Interviewer: A binder has to displace water from a site that mixes greasy side chains, charged groups and exposed backbone. What should it offer in return? The target is an HTH LytTR-type domain-containing protein from Abiotrophia.

The target sequence is: MLERLDGRDFVQVSKSALLNINHLHTLEMGFSGNMVALMTHKIKLGVSRKYLPALKQALGMGGI

The starting 85-residue minibinder is: SAVDALVDDLIAAKSDDEVFVITFNFLIKNPPDSKKELLEIAAKARKELKKKGKGLSDKQIDKMVSSLVDLALKNPKDFFKNFNQ

Designer: Every structure and every effect on binding here comes from computation rather than measurement. Each step makes replacements in the best binder so far, the parent sequence, and is compared with it.

Interviewer: The first step is F24T/D70N. What do those residues touch?

Designer: F24, on binder helix 2, lies against target L24, T26, L27 and L59, while D70, on helix 4, has no steady partner. Predicted affinity falls, and the variant cannot be placed reliably. Lost aromatic packing may contribute, but the two effects cannot be separated.

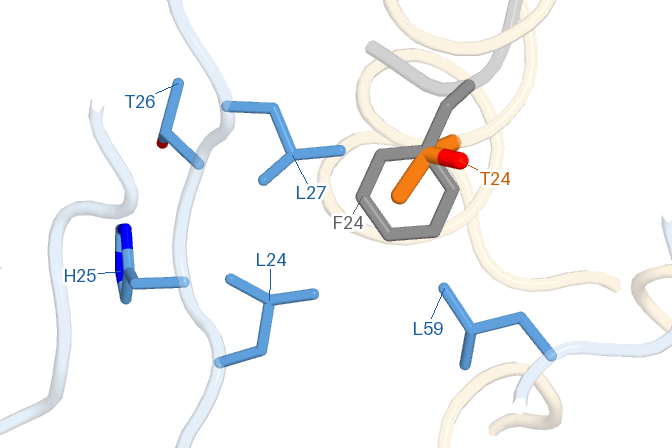
F24T is shown near target L24, T26, L27 and L59, with the old side chain gray, the new one orange and target residues blue. These views use one predicted model apiece and draw its polar contacts as dashes; the text follows the consensus of the predictions, so the two can differ.

Interviewer: What about D17E/V21K, both on helix 2?

Designer: D17 touches target L52 and forms a salt bridge with target K56; V21 rests on target L27, M29 and M35. This is expected to be a weaker binder. Its position is uncertain, but lysine's charge plausibly suits that nonpolar patch poorly.

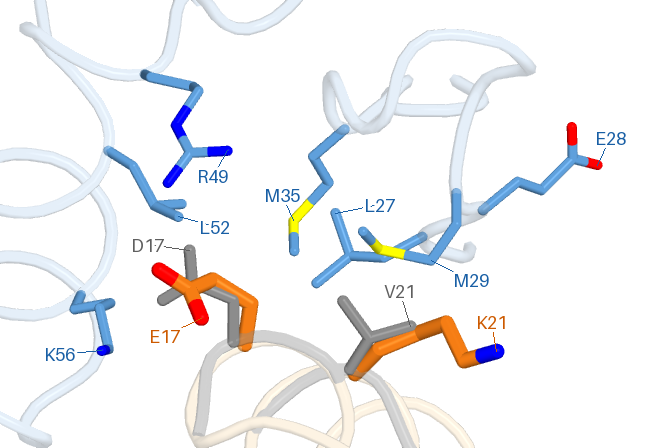
D17E and V21K are shown with target L27, M29, M35, L52 and K56.

Interviewer: D17I/F24W changes that salt-bridging aspartate and the ring beside target L27. What follows?

Designer: Predicted affinity is about level, so the parent sequence stays. The binder shifts: I17 touches target L52 and K56, and W24 hydrogen-bonds to the backbone of target H25. New contacts may offset the lost salt bridge and other lost packing.

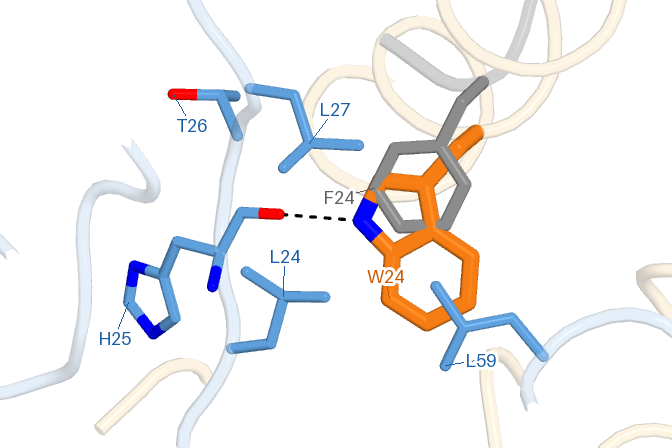
F24W is shown with target L24, H25, L27 and L59.

Interviewer: And D17W/N25Y?

Designer: Besides D17, this replaces N25 of helix 2, which touches target T26 and hydrogen-bonds to the backbone of target L27. Predicted affinity falls sharply, with no dependable binding arrangement. Two bulky rings may be hard to fit where small polar groups made specific bonds.

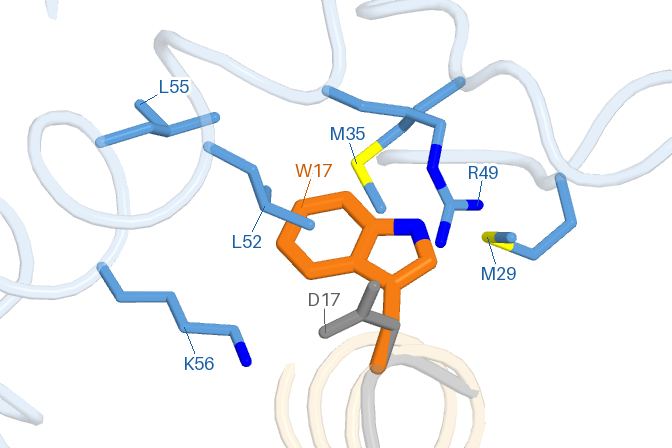
D17W, laid onto the parent sequence's pose, is shown near target M29, L52 and K56.

Interviewer: How does F24T/L71M fare?

Designer: F24 covers the patch around target L27, and L71 on helix 4 touches target M61. This is expected to be a much stronger binder, and it becomes the parent sequence. T24 keeps only target L27, M71 reaches target L59 as well as M61, and binder F20 gains target L52 and L55. Flexible methionine and a smaller residue 24 may together let the helices settle better. F24T also appears in the weaker first variant, so its company seems to matter.

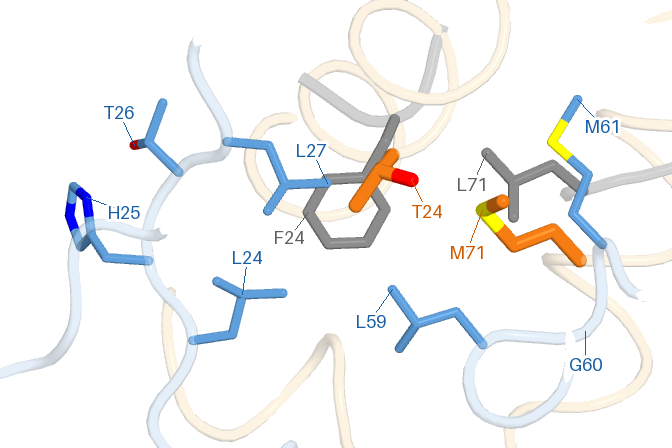
F24T and L71M are shown with target L24, L27, L59 and M61.

Interviewer: What does V21T/I28N do?

Designer: V21 sits on target L27, M29 and M35, and I28, further along helix 2, on target L24 and H25. The pair is expected to hurt badly. No trustworthy complex emerges; a likely cause is the cost of burying polar groups against hydrocarbon.

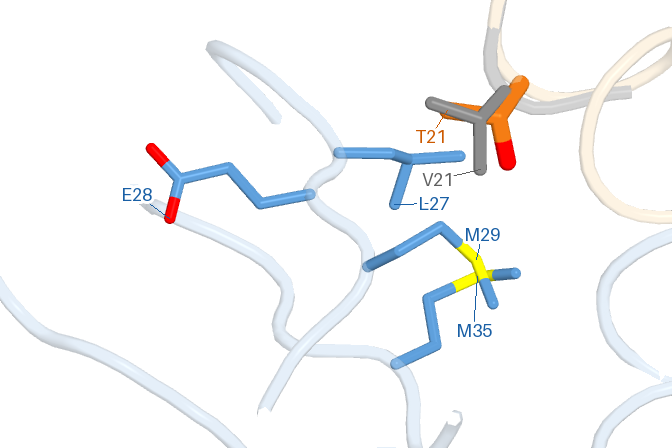
V21T, laid onto the parent sequence's pose, is shown with target L27, M29 and M35.

Interviewer: And T23L/D70N?

Designer: T23 on helix 2 only grazes target M61, as D70 does target G60. Predicted affinity rises, and both replacements carry forward. L23 has no steady contact and N70 brushes target G60 and I64, which explains little. The effect may be indirect, since binder V19 now meets target M61 and binder M71 meets target G60.

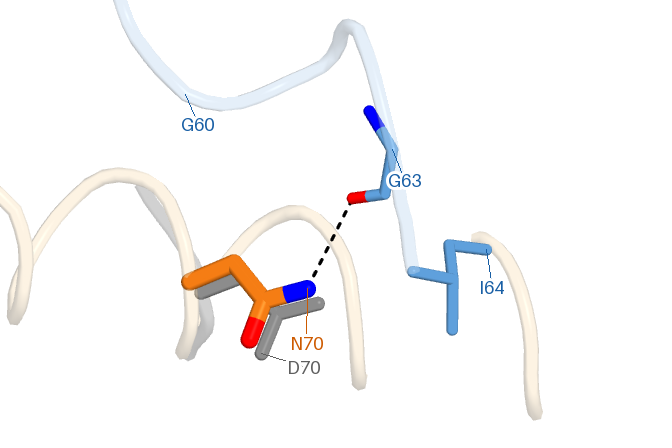
D70N is shown with target G60, G63 and I64.

Interviewer: What happens with K63E/F79I?

Designer: Neither K63 on helix 4 nor F79 in the following loop holds a steady contact in this parent sequence. Predicted affinity hardly moves, and neither replacement is kept. I79 reaches target I21, apparently to little net benefit, while E63 stays unengaged.

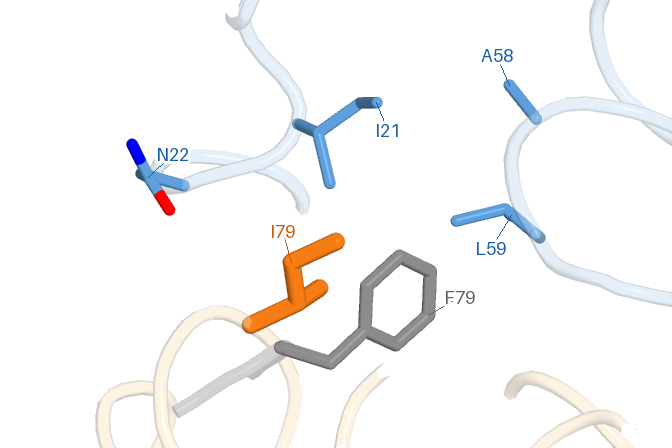
F79I is shown with target I21, N22, A58 and L59.

Interviewer: How about I28W/M71V?

Designer: I28 touches target L24 and H25, and M71 spans target L59, G60 and M61. This is expected to be a far weaker binder, with no clear placement. Tryptophan may crowd its neighbours, while short, branched valine probably lacks methionine's reach.

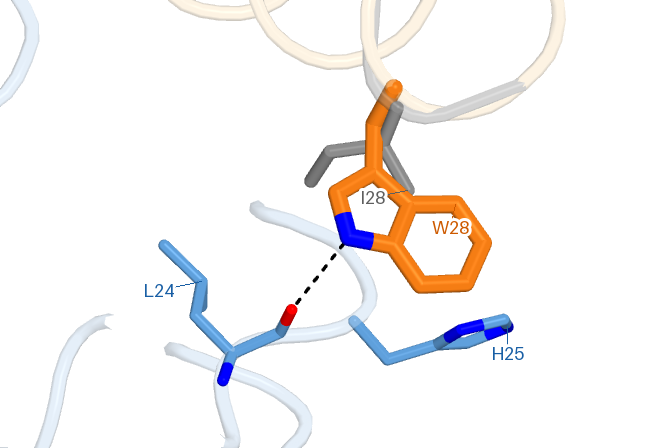
I28W is shown with target L24 and H25.

Interviewer: And the step F20I/D78P?

Designer: F20 on helix 2 nestles among target L27, M35, L52, L55, K56, L59 and M61; loop residue D78 skims target N22. Predicted affinity falls. I20 retains only target K56 and M61, while P78 meets target I21. Isoleucine probably underfills the hydrophobic pocket.

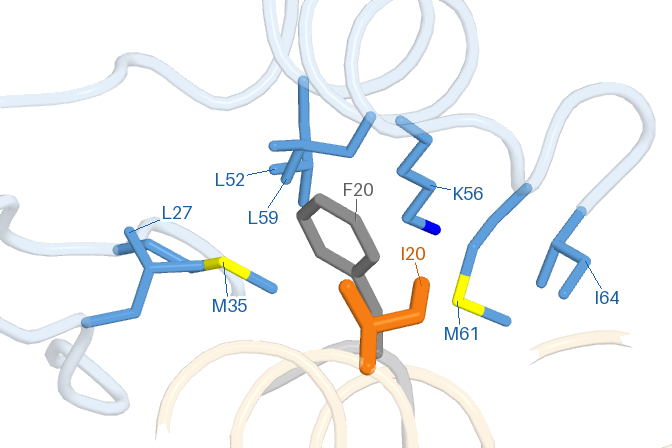
F20I is shown with target L27, M35, L52, K56, L59 and M61.

Interviewer: I28L/D78K replaces the isoleucine on target L24 and H25, and the aspartate near target N22. What is the result?

Designer: It is expected to help, giving a new parent sequence. L28 keeps target L24. K78 lies along target I21, N22 and L24, and hydrogen-bonds to the backbone of the latter two. Lysine's long chain and amine can reach backbone carbonyls, a plausible reason, though L28 may contribute too.

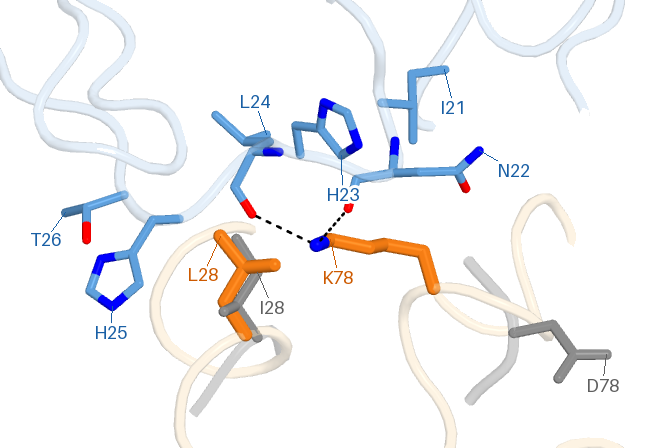
I28L and D78K are shown with target I21, N22, L24 and H25.

Interviewer: What of L23T/G55K?

Designer: L23 is just within reach of target M61, and G55, in a binder loop, has no steady partner. Predicted affinity is essentially unchanged, so the parent sequence stands. T23 touches target M61 and K55 stays free, suggesting that position 23 accepts either threonine or leucine.

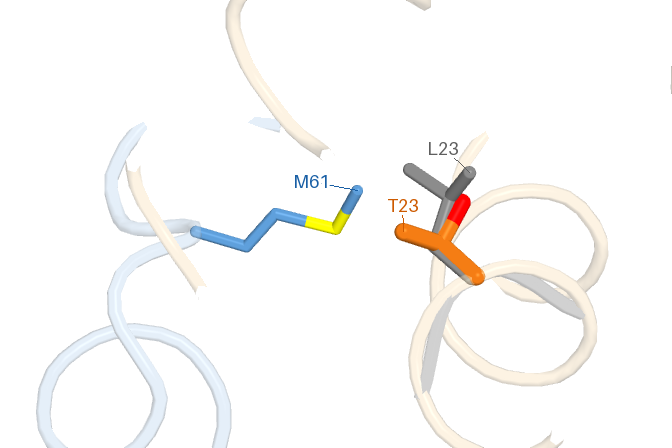
L23T is shown with target M61.

Interviewer: And F20K/K74L?

Designer: F20 occupies the pocket, while K74 on helix 4 touches target G60 and hydrogen-bonds to the backbone of target Q57. Predicted affinity falls steeply, and the modelled complex is unreliable. Burying a charge among leucines and methionines is probably costly, and a leucine side chain cannot make K74's bond.

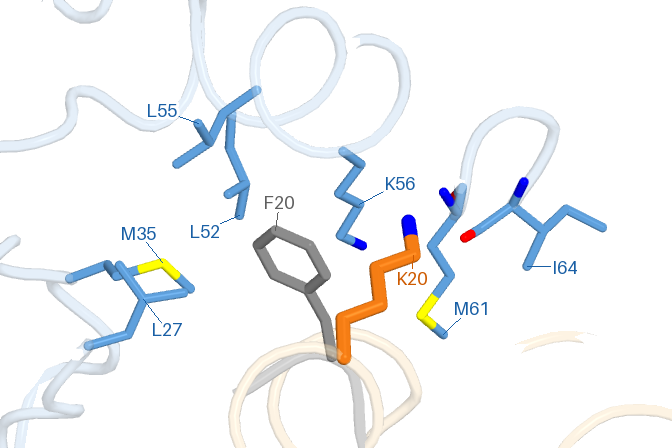
F20K, laid onto the parent sequence's pose, is shown with target L27, M35, L52, L55 and M61.

Interviewer: What if the pair is F20K/N75F?

Designer: Alongside the pocket residue, this replaces loop residue N75, which hydrogen-bonds to the backbone of target A58. It too is expected to hurt greatly, leaving the geometry unresolved. Suspicion falls on the shared F20K, although each step also removes a hydrogen-bonding side chain.

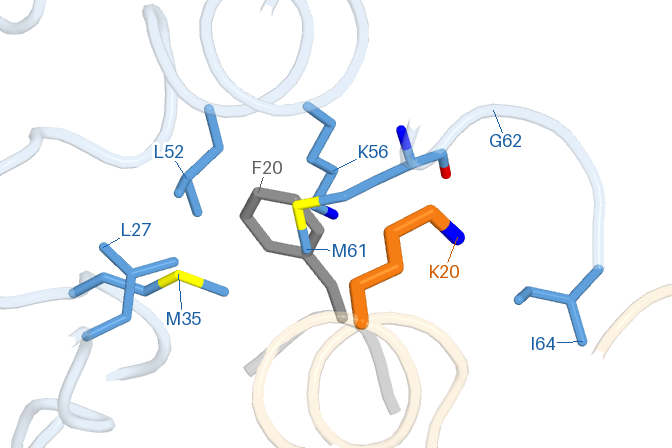
F20K is shown with target L27, M35, L52, K56 and M61.

Interviewer: How does N25Q/K74Y compare?

Designer: N25 and K74 bond to the target backbone at L27 and Q57, respectively. The variant is expected to be a weaker binder. Q25 preserves its bond, whereas Y74 leans on target A58 and G60 without one. That missing bond may account for the decline.

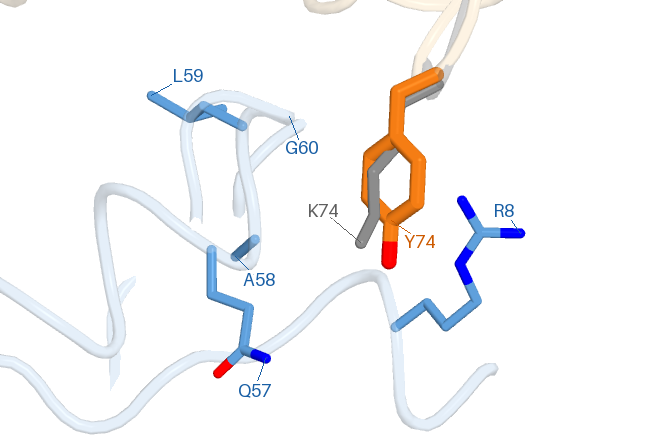
K74Y is shown with target Q57, A58 and G60.

Interviewer: And F20W/K63F?

Designer: F20 fills its pocket, and K63 now touches target I64. Predicted affinity falls a long way. Yet W20 keeps the same partners and F63 meets target M61, so the contacts do not readily explain it. The larger ring might strain the fit, but K63F could also be responsible.

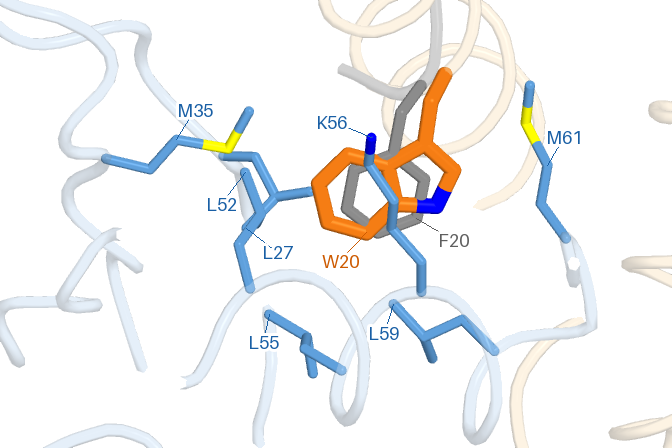
F20W is shown with target L27, M35, L52, L55, L59 and M61.

Interviewer: What about D17V/T24Y?

Designer: D17 touches target M29 and pairs with target K56, while T24 rests on target L27. This is expected to be a much weaker binder. Y24 packs broadly and bonds to the backbone of target L24 and H25, but V17 loses the salt bridge. That loss is tolerated in D17I/F24W, so disturbed packing may also matter: binder V19, L28 and M71 all give up contacts.

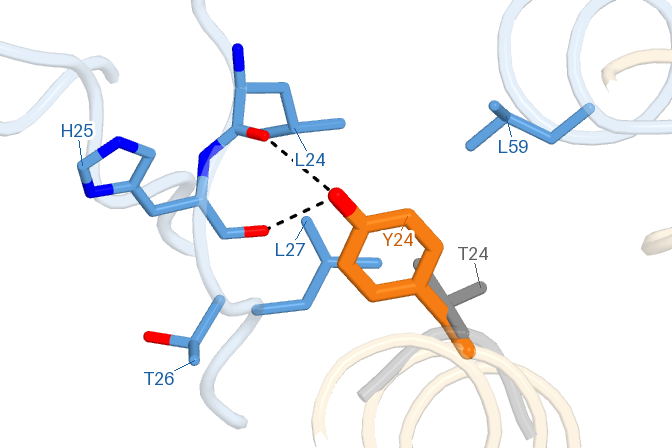
T24Y is shown with target L24, H25, T26, L27 and L59.

Interviewer: What comes of V21M/A43K?

Designer: V21 lies on target L27, M29 and M35; A43 on helix 3 has no steady contact. Predicted affinity holds about even, and the parent sequence remains. M21 trades target M35 for E28, and K43 stays unengaged. A flexible nonpolar chain seems acceptable at position 21.

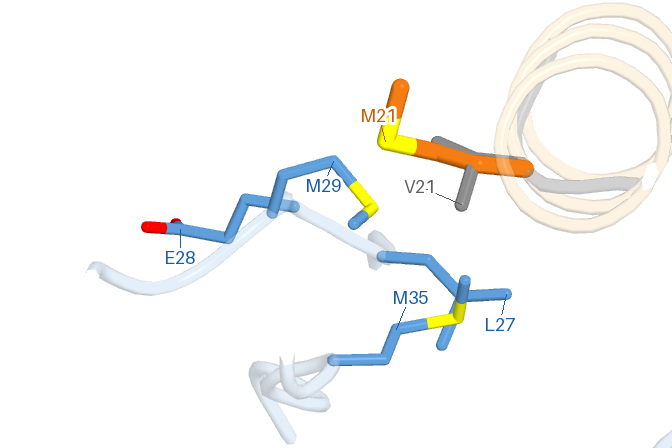
V21M is shown with target L27, E28, M29 and M35.

Interviewer: V21W/K74N changes that same valine and the lysine bonded to target Q57. How does it fare?

Designer: It is expected to hurt severely. W21 touches target L27, E28 and M29 and gains a backbone hydrogen bond, while N74 keeps target G60 but loses the bond to target Q57. Tryptophan may be too bulky, asparagine too short, or both.

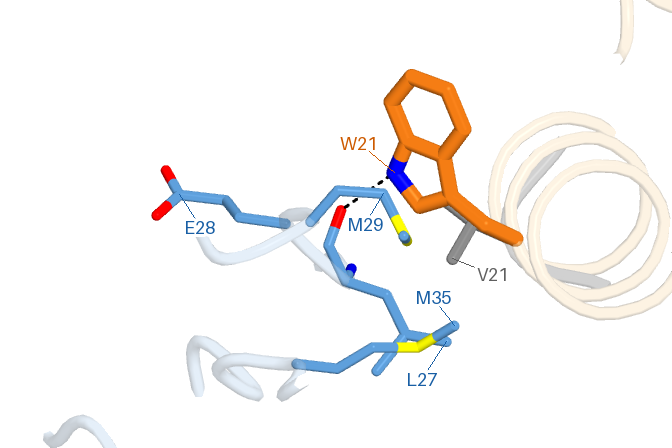
V21W is shown with target L27, E28, M29 and M35.

Interviewer: Which design ranks highest overall?

Designer: The one carrying T23L/F24T/I28L/D70N/L71M/D78K, which is expected to be a much stronger binder than the start. Its sequence is: SAVDALVDDLIAAKSDDEVFVILTNFLLKNPPDSKKELLEIAAKARKELKKKGKGLSDKQIDKMVSSLVNMALKNPKKFFKNFNQ

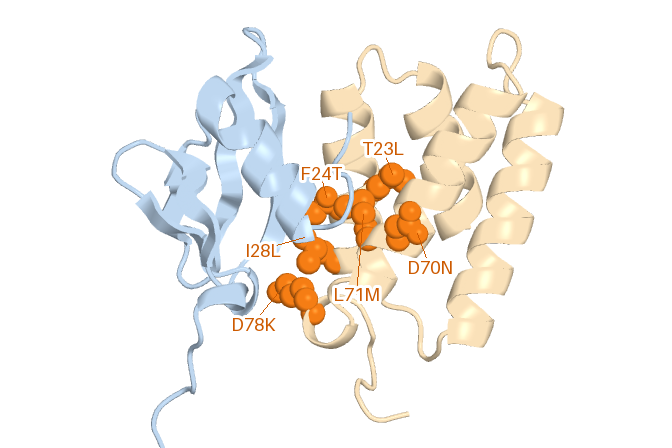
The final complex is shown with the target pale blue, the binder pale orange and side chains that differ from the start as orange spheres.

Interviewer: So what does this target want from a binder?

Designer: The predictions favor a closely fitted nonpolar centre. That means phenylalanine at binder position 20 in the pocket of leucines and methionines, valine or methionine at 21 against target L27 and M29, and leucine at 28 on target L24. They also favor a small threonine at 24 combined with methionine at 71, which reaches target L59 and M61.

Around that centre they favor polar side chains: binder D17 pairs with target K56, and binder N25, K74, N75 and K78 hydrogen-bond to the target backbone. Because replacements come in pairs, individual preferences remain inferences. The pattern argues against charged or polar residues at 20, 21 and 28, against tryptophan at those positions, and against shortening 71 or giving up the backbone bonds.